# Reading a Charged, Greasy Helical Surface: Nanobody Variants Against VapC

How does a small binder hold a surface that is greasy in one place and charged in the next? The site here lies mostly on helices, where oily side chains sit among arginines and acids. A binder has to cover the oily parts without leaving the charges unanswered.

The target is ribonuclease VapC from bacteria, a family best known as the toxin half of toxin-antitoxin pairs. The binder is a nanobody, a single antibody domain whose loops CDR1, CDR2 and CDR3 do most of the touching. Every structure below, and every gain, loss or tie, is a computed estimate, not a measurement.

Target sequence: METSTTSDTVLGFDTGFFQRLYARDAQATTAWDDVRAERAVGAISCITLFELERLGLRGGVLPRDVAEGLVRSLPVTCRVVWLGADDGADRLHRAVRLAHGNGLAMADAIILTSLLDAGATTVYTTDSDFERYDGPVHVVQL

Starting nanobody: QVQLQESGGGLVQPGGSLRLSCAASGTDFRLNEMGWYRQAPGKERELVASILLNFLITYAESVEGRFTISRDNVKNTLYLQMNSLKPEDTAMYYCRDLYTGSWGQGTQVTVSS

Backbone model:
């Protein structure tokens, strides 16, 4: 697996990013091109995989086959942060503190904690609540 | 078992065109992300273009505007149209099913002045 032919830059993505990518948002497209060309590492939470598949089953903005294709592609293309194994309880503990301290909903806190753990220095999101986080990450609101 | 068979490589003069094809079997071709990679002598294998369904297409900077990736989900065939070829495009070109991680055997493209 070739994961280190590019810069050390890690870009974090939430579920809304992939909806904007499907809608051909220019910033989303540029960020994704960097990941595919291995100029950056893309990172996601496992929660994002869950949410994408759920969106596809519900229909609407994200067609089912698009969601299914993304769910297949993302674990191969991106660094996925799972909730389990030896460090899962600690990750959830830190997510709870982040949620409480910044007024974030549970899913958002788990996602953001996961992206930070993956080394993300920039996070692409459609969720304005991520602007409440005042830590060492650059939030790009899509 | 996934099988990927490339064709369409060859020798071409600078400024010429080639169209590569990759016939796929044993895979969920429509749903899987597919890509073209290349490896020049002494260099690491690099992404040239990738396509997920018909909406998410990525090109390497070095080929943007000159190469076009496409797919035919009825024939389970991936294509790469290469125009305005340059000597630096000389490489072995590989088809890849990015979901399964499978590679084709490659087809040689040589651009010779």
């Amino acid at each position: 697996m070739e994961t280190s032919t590019t810069s050390d830059t890690v870009l974090g993505f939430d579920t809304g990013f992939f909806q904007r990518l499907y809608a051909r948002d220019a910033q989303a497209t540029t960020a994704w091109d960097d990941v595919r060309a291995e100029r950056a590492v893309g990172a996601i939470s496992c929660i994002t995989l869950f949410e994408l598949e759920r969106l596809g089953l519900r229909g609407g903005v994200l067609p089912r086959d698009v969601a299914e294709g993304l769910v297949r592609s993302l674990p191969v293309t991106c660094r996925v942060v799972w909730l389990g194994a030896d460090d899962g309880a600690d990750r959830l503990h830190r997510a709870v503190r982040l949620a409480h301290g910044n007024g974030l909903a549970m899913a958002d806190a788990i996602i953001l904690t996961s992206l930070l753990d993956a080394g993300a220095t920039t996070v692409y999101t459609t969720d304005s609540d991520f602007e409440r986080y005042d830590g060492p990450v650059h939030v790009v609101q899509l | 078992q996934v099988q990927l068979q490339e064709s369409g490589g060859g020798l071409v003069q600078p400024g010429g065109s080639l169209r590569l094809s990759c016939a796929a079997s044993g895979t969920d071709f429509r749903l899987n992300e597919m890509g073209w990679y290349r490896q020049a002598p002494g260099k690491e294998r690099e992404l040239v273009a990738s396509i997920l369904l018909n909406f998410l297409i990525t090109y390497a900077e070095s080929v943007e505007g000159r190469f076009t990736i496409s797919r035919d989900n009825v024939k389970n065939t991936l294509y790469l149209q290469m125009n305005s070829l340059k000597p630096e495009d000389t490489a072995m070109y590989y088809c890849r099913d990015l979901y399964t991680g499978s590679w084709g055997q490659g087809t040689q493209v040589t651009v010779s002045s």

Residues are numbered sequentially along each chain, not by an antibody scheme.

In the starting model, CDR1 handles much of the charge: binder Asp28 pairs with target Arg72, Arg30 with target Asp65, and Glu33 with target Arg36. CDR2 covers the oily ground, with binder Leu52, Leu53, Phe55 and Leu56 spread over target Leu21, Tyr22, Trp32, Val66, Gly69 and Leu70. Binder Thr58 reaches target Asp33, and Tyr99 in CDR3 lies against target Arg72.

The parent is always the best design so far. It changes only when a variant is predicted to beat it.

## 1. L52V

What happens when Leu52, in CDR2 of the starting design, becomes the shorter valine?

Result: The mutation is predicted to impair binding, and the parent stays. Leu52 rests on target Gly69 and Leu70, whereas Val52 keeps only Gly69. Framework Leu47 also loses its contact with target Arg36. Valine is probably too short to cover Leu70 well.

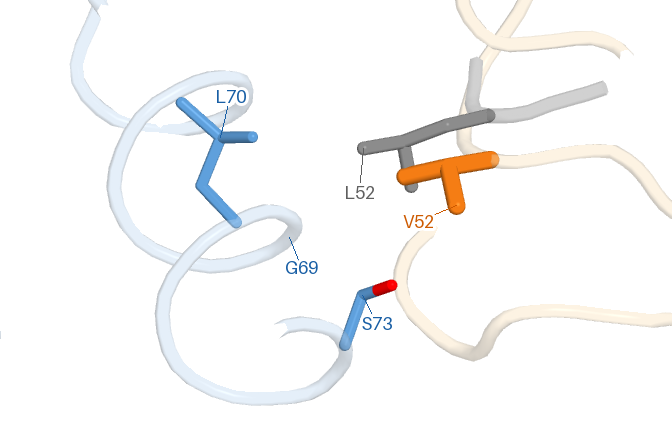
Close-up of L52V near target Gly69, Leu70 and Ser73, with the old side chain gray, the new one orange and the target's residues blue. Each close-up shows one of several predicted models, with close polar atoms joined by dashes; the text follows the consensus of the predictions, so the two can differ.

## 2. L53V/F55Y/T58W

Three CDR2 positions change together: Leu53 to a smaller valine, Phe55 to tyrosine, and Thr58 to a large tryptophan. Does the set help or hurt?

Result: The predicted effect is positive, and this variant becomes the parent. Trp58 keeps the hydrogen bond to target Asp33 and the contact with Arg36, and adds Ala37. Val53 touches target Asp65 as well as Val66, while Tyr55 stays on Tyr22 and Val66. Some contacts from binder Leu47 and Leu56 disappear. The wider reach of Trp58 may contribute, but the mutations arrive together and none can take the credit alone.

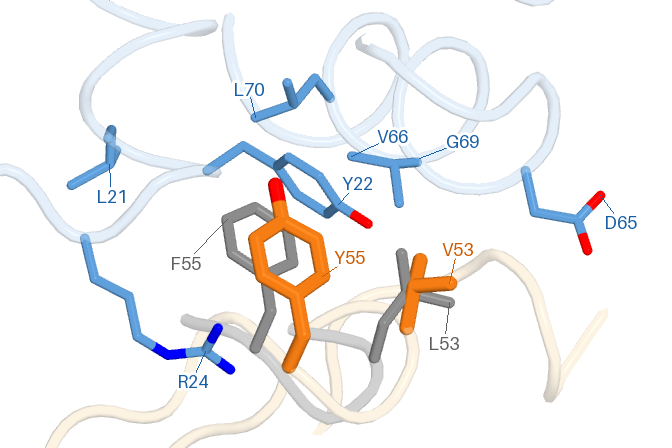
Close-up of L53V and F55Y near target Leu21, Tyr22, Asp65, Val66 and Leu70.

## 3. D28W/R30Q/V53T

Now two charged CDR1 residues become uncharged, Asp28 to tryptophan and Arg30 to glutamine, while Val53 in CDR2 becomes threonine. Can the new parent absorb this?

Result: This variant is predicted to impair binding, so the parent is kept. Trp28 still lies against target Arg72 but cannot form the salt bridge that Asp28 made. Gln30 gives up what was already a marginal contact with target Asp65, and Thr53 only grazes Asp65 and Val66. Leaving Arg72 without its acidic partner is a likely cost, though the three changes are not separated.

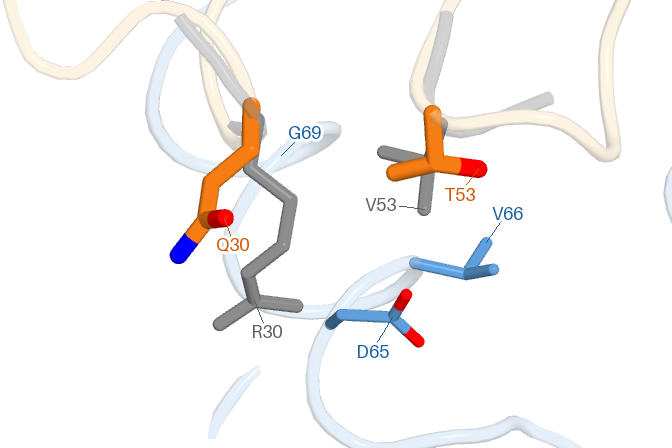
Close-up of R30Q and V53T near target Asp65, Val66 and Gly69.

## 4. Y55W

Tyr55, in CDR2, is exchanged for tryptophan, a larger aromatic. Is there room for it?

Result: The predicted effect is positive, and Trp55 is carried forward in the new parent. Tyr55 touches target Tyr22 and Val66; Trp55 holds both and extends to Leu21 and Leu70. Binder Leu56 also gains contact with target Trp32. Here a single mutation is isolated, and the broad aromatic surface plausibly suits this oily patch.

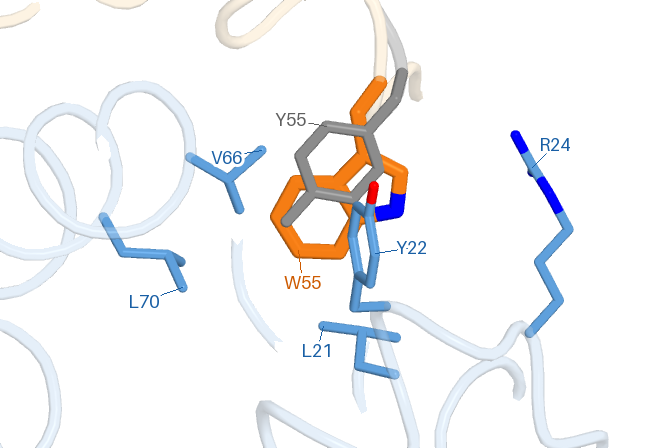
Close-up of Y55W near target Leu21, Tyr22, Val66 and Leu70.

## 5. W55F/W58T/Y99F

What if three aromatic positions are altered at once, with Trp55 becoming phenylalanine, Trp58 threonine, and Tyr99 of CDR3 phenylalanine?

Result: The predicted effect is strongly negative, and the parent remains. Phe55 loses target Leu70 but keeps Leu21, Tyr22 and Val66. Thr58 loses the hydrogen bond to target Asp33 and touches only Arg36. Phe99 still lies on target Arg72. The clearest loss is at position 58, but this variant cannot divide the damage among its mutations.

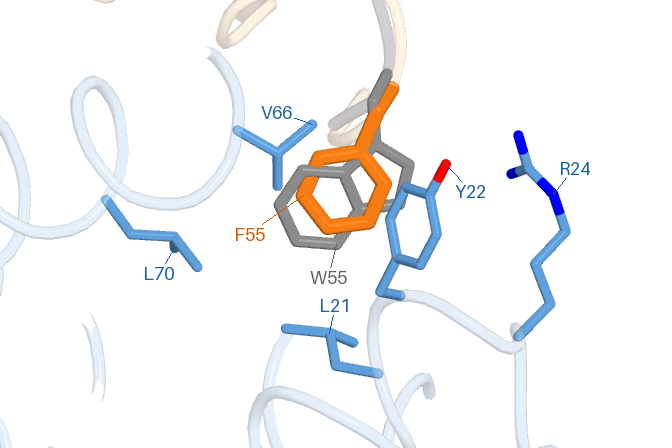
Close-up of W55F near target Leu21, Tyr22, Val66 and Leu70.

## 6. L56E/W58P/Y99N

Next, CDR2 takes an acid at Leu56 and a proline at Trp58, while Tyr99 in CDR3 becomes asparagine. How does the interface respond?

Result: The variant is predicted to impair binding, and the parent is retained. Leu56 sits on target Leu21 and Trp32, but Glu56 finds no lasting partner. Pro58 moves to target Arg24 and Thr29, with its backbone hydrogen bonding to Arg36, and Asn99 touches Ser73 instead of Arg72. Elsewhere, the salt bridge from binder Arg30 to target Asp65 is lost, while framework Leu47 gains Arg36. A charged side chain is a poor match for the oily spot Leu56 covers, which may be part of the cost.

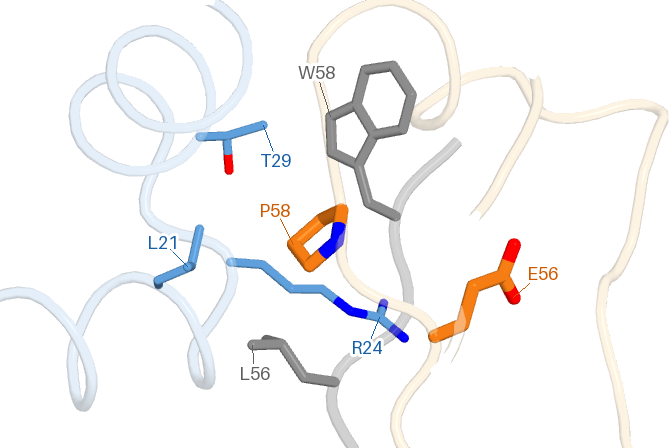
Close-up of L56E and W58P near target Leu21, Arg24 and Thr29, with the old binder laid onto the new pose.

## 7. V53H/W58Q/Y99L

Could the parent tolerate histidine for Val53, glutamine for Trp58 and leucine for Tyr99?

Result: The predicted effect is strongly negative, and the parent stands. In the parent, Val53 touches target Asp65 and Val66, Trp58 engages Asp33, Arg36 and Ala37, and Tyr99 covers Arg72. The model of the variant is too uncertain to show what replaces these contacts, so the cause cannot be assigned to any one mutation.

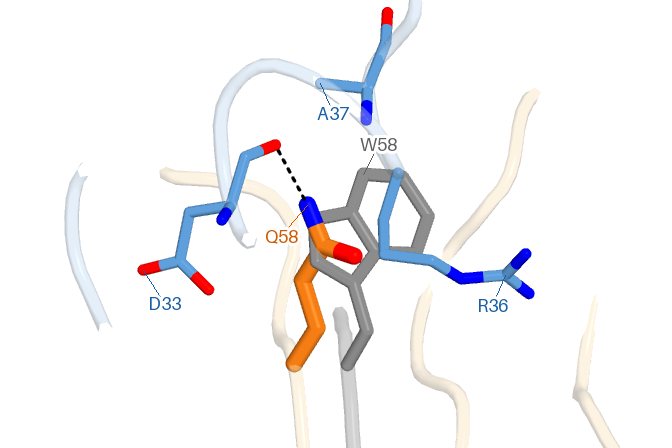
Close-up of W58Q near target Asp33, Arg36 and Ala37.

## 8. Y99Q

Tyr99 in CDR3 changes alone, to glutamine, trading an aromatic ring for a flexible polar chain. Which does the site prefer?

Result: The mutation is predicted to impair binding, so Tyr99 stays in the parent. Gln99 still touches target Arg72, and its side chain even gains a hydrogen bond to that residue's backbone. Binder Leu31, however, loses target Asp65. The new hydrogen bond apparently does not repay the loss of the aromatic ring against Arg72.

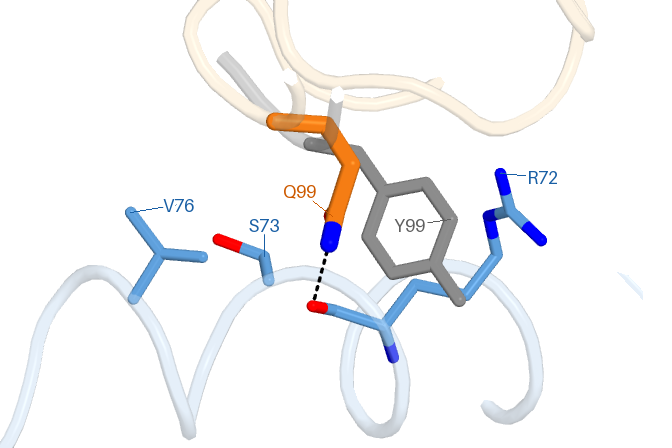
Close-up of Y99Q near target Arg72, Ser73 and Val76.

## 9. W58T

How much does Trp58, in CDR2, matter by itself if it returns to threonine?

Result: The predicted effect is negative, and the parent keeps its tryptophan. Trp58 hydrogen bonds to target Asp33 and rests on Asp33, Arg36 and Ala37; Thr58 retains only Arg36. The small side chain probably cannot span the same ground. With one mutation isolated, this loss belongs to position 58.

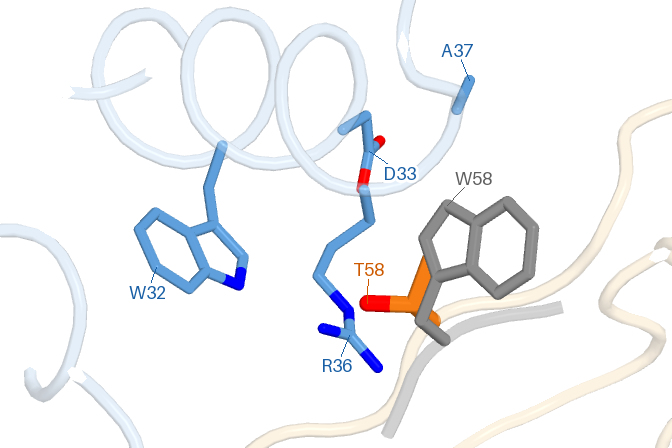
Close-up of W58T near target Trp32, Asp33, Arg36 and Ala37.

## 10. R30S/W55F/L98W

This variant spans all three loops: Arg30 becomes serine, Trp55 phenylalanine, and Leu98 of CDR3 tryptophan. Does a new aromatic make up for the other changes?

Result: It is predicted to impair binding, and the parent is unchanged. Ser30 drops the salt bridge to target Asp65, and Phe55 keeps Tyr22 and Val66 but not Leu21 or Leu70. Trp98 does settle on target Arg36, where Leu98 made only marginal contact. Yet binder Ser50 loses its hydrogen bond to that same arginine, and Asp28 loses its packing on Arg72. The bulk of Trp98 may disturb its surroundings, but the mutations remain tangled together.

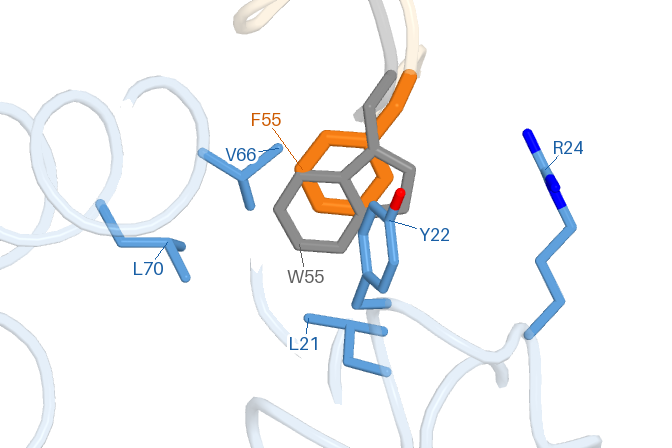
Close-up of W55F near target Leu21, Tyr22, Val66 and Leu70.

## 11. R30S

What does the CDR1 change from Arg30 to serine do alone?

Result: The predicted effect is neutral, so the parent is kept. Arg30 forms a salt bridge with target Asp65, while Ser30 has no steady contact with the target. The pair may be exposed enough to water that it adds little overall.

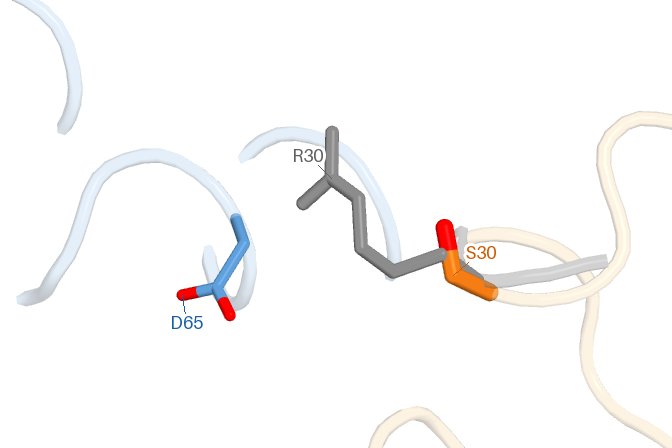
Close-up of R30S near target Asp65.

## 12. N54D

Does a negative charge at position 54 in CDR2, with aspartate replacing asparagine, make a difference?

Result: Binding is predicted to be essentially unchanged, and the parent stays. Neither Asn54 nor Asp54 has a steady contact with the target, which fits the lack of effect.

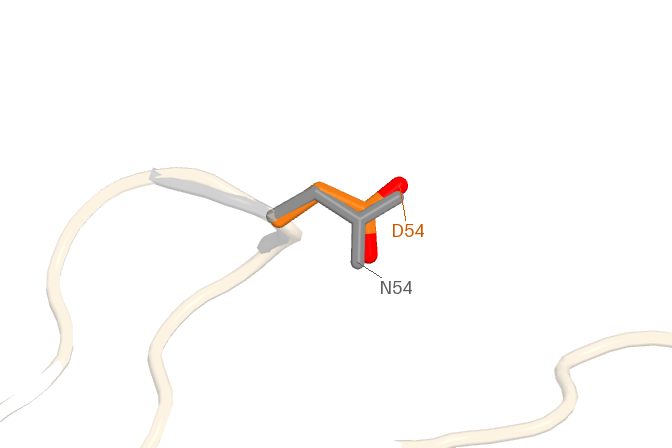
Close-up of N54D, with no target residue near enough to be drawn.

## 13. D28E/L31F/V53T

Here Asp28 becomes the longer acid glutamate, its CDR1 neighbor Leu31 becomes phenylalanine, and Val53 in CDR2 becomes threonine. Are these gentle swaps harmless?

Result: The variant is predicted to impair binding, and the parent is retained. Glu28 keeps the salt bridge to target Arg72 but lies near target Glu68, another negative charge. Phe31 touches the same target residues as Leu31: Asp65, Glu68 and Arg72. Thr53 barely meets Asp65 and Val66. Repulsion between the two glutamates is a plausible cost, but the mutations are not separated.

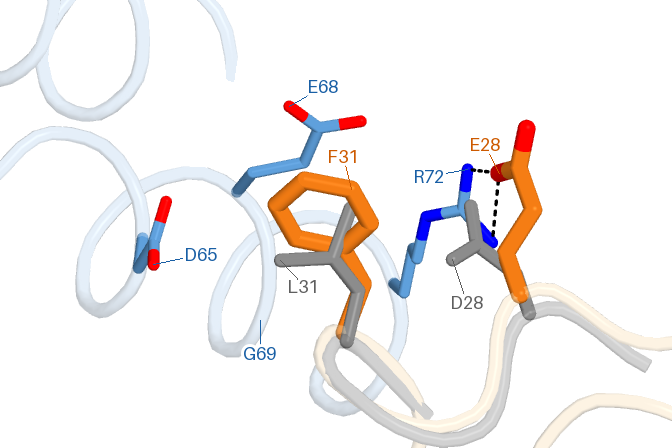
Close-up of D28E and L31F near target Asp65, Glu68, Gly69 and Arg72.

## 14. R30F

Suppose Arg30 in CDR1 becomes phenylalanine, an uncharged aromatic. Does that shift the balance?

Result: The predicted effect is neutral, and the parent remains. The salt bridge to target Asp65 gives way to simple packing of Phe30 on the same residue. As with serine, losing the positive charge here carries no clear predicted penalty.

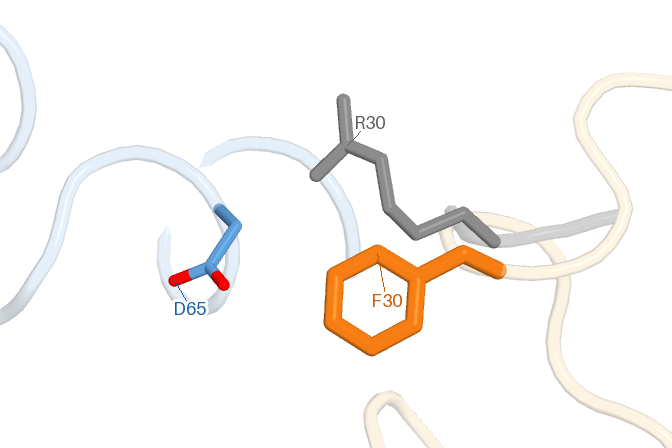
Close-up of R30F near target Asp65.

## 15. L52Q

Can glutamine, polar and able to hydrogen bond, stand in for Leu52 in CDR2?

Result: The mutation is predicted to impair binding, so Leu52 stays. Gln52 still touches target Gly69 and Leu70, and its side chain hydrogen bonds to the backbone of Gly69 and to Ser73. Even so, a polar side chain is probably a weaker match than leucine beside the oily Leu70.

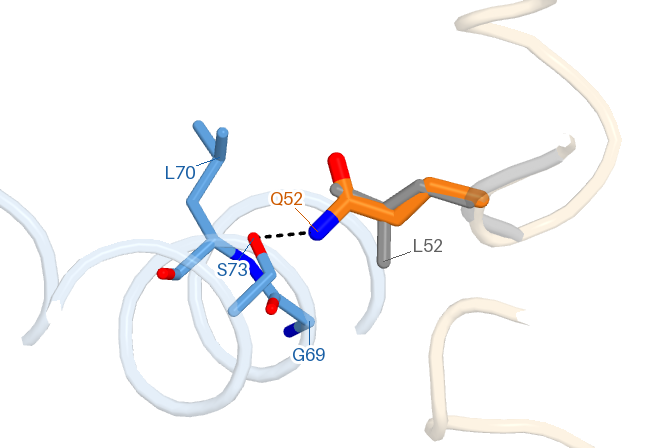
Close-up of L52Q near target Gly69, Leu70 and Ser73.

## 16. W55F

Tested alone, does it matter whether CDR2 position 55 carries tryptophan or the smaller phenylalanine?

Result: The predicted effect is neutral, and the parent keeps Trp55. Phe55 holds the same target neighbors, Leu21, Tyr22, Val66 and Leu70, and its backbone gains a hydrogen bond to target Arg24. The preserved oily contacts fit the tie.

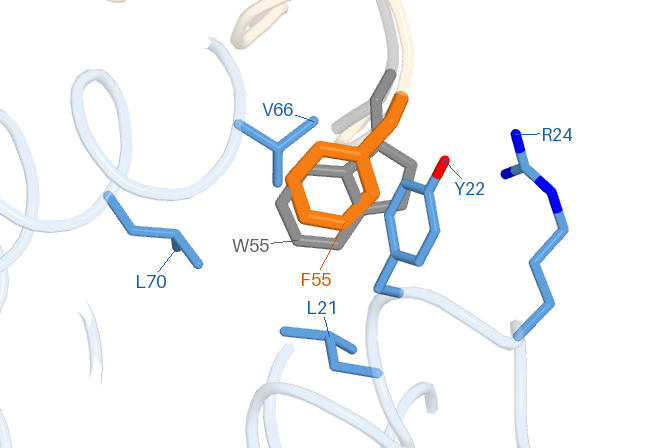
Close-up of W55F near target Leu21, Tyr22, Arg24, Val66 and Leu70.

## 17. V53G

What follows when Val53, in CDR2, loses its side chain altogether and becomes glycine?

Result: The predicted effect is positive, and the variant becomes the parent. Val53 touches target Asp65 and Val66, while Gly53 has no steady contact with the target at all. The contacts therefore do not explain the gain. Relief from an awkward side chain is possible, but remains a guess.

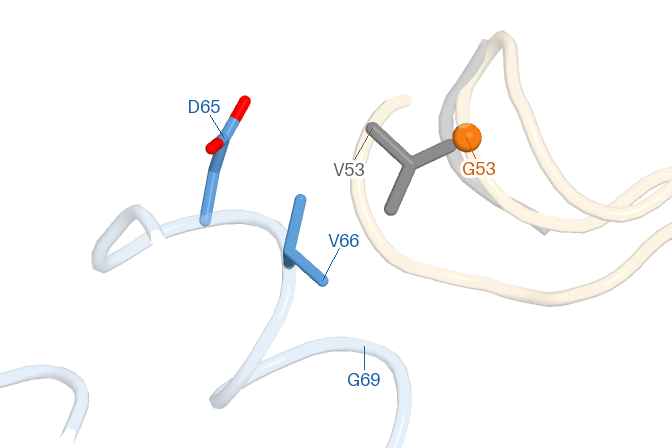
Close-up of V53G near target Asp65, Val66 and Gly69.

## 18. W55F

Position 55 comes up again, now with Gly53 beside it in the parent's CDR2. Does phenylalanine still serve as well as tryptophan?

Result: This time the mutation is predicted to impair binding, and the parent stays. Phe55 keeps target Tyr22, Val66 and Leu70, and its backbone hydrogen bonds to Arg24, but it loses Leu21. Binder Leu52 also loses target Ser73. With Val53 absent, the larger ring may matter more.

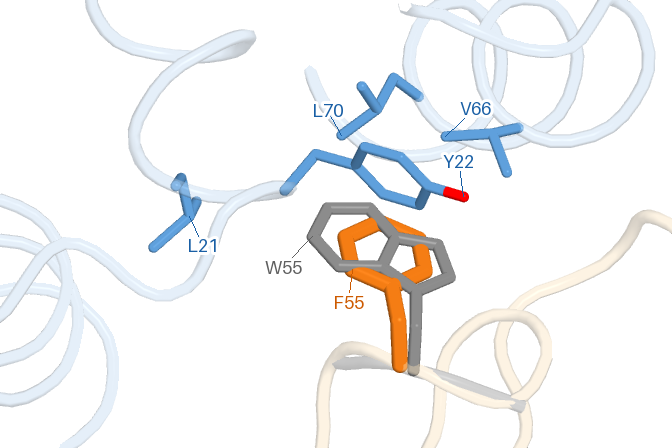
Close-up of W55F near target Leu21, Tyr22, Val66 and Leu70.

## The best design

The best design is the V53G variant. It differs from the start by L53G/F55W/T58W, and its predicted improvement over that start is large.

Final nanobody: QVQLQESGGGLVQPGGSLRLSCAASGTDFRLNEMGWYRQAPGKERELVASILGNWLIWYAESVEGRFTISRDNVKNTLYLQMNSLKPEDTAMYYCRDLYTGSWGQGTQVTVSS

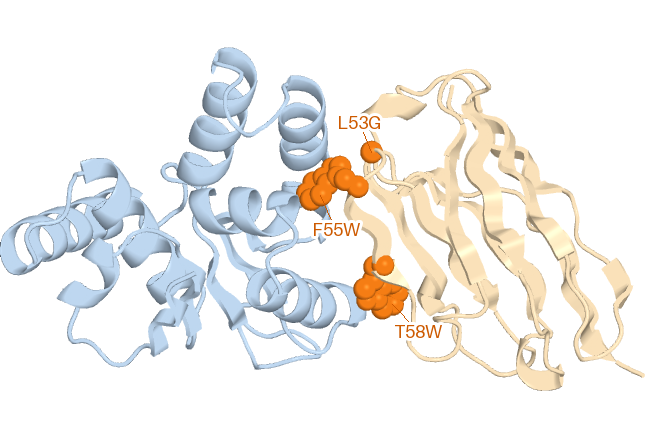
The whole final complex, with the target pale blue, the binder pale orange, and the side chains that differ from the start shown as orange spheres.

## What this target wants from a binder

The predictions favor a CDR2 that covers the oily helical surface with well-sized side chains. At position 52 they favor leucine: shorter valine and polar glutamine both lose ground beside target Leu70. At 55 they favor a broad aromatic over target Leu21, Tyr22, Val66 and Leu70. Tryptophan improves on tyrosine, while its advantage over phenylalanine appears only with Gly53 alongside.

Position 58 favors tryptophan, which combines a hydrogen bond to target Asp33 with contact along Arg36 and Ala37; threonine alone is worse there. Position 53 favors glycine over valine, for reasons the contacts leave open. Threonine and histidine at 53 appear only in losing combinations, so their own effects are unknown.

Around target Arg72, the predictions favor keeping Tyr99, since glutamine is worse despite a new hydrogen bond. Asp28 looks worth keeping as that arginine's acidic partner, although its replacements were never tested alone. Leu56 likewise suits the oily ground near target Leu21 and Trp32, with the case against glutamate resting on one combined variant. Binder Glu33, paired with target Arg36, was never varied.

Positions 30 and 54 look tolerant: serine or phenylalanine at 30, and aspartate at 54, change little. The main things to avoid are shrinking the side chains that cover the oily patch, and assuming that a new hydrogen bond will pay for lost shape or aromatic surface.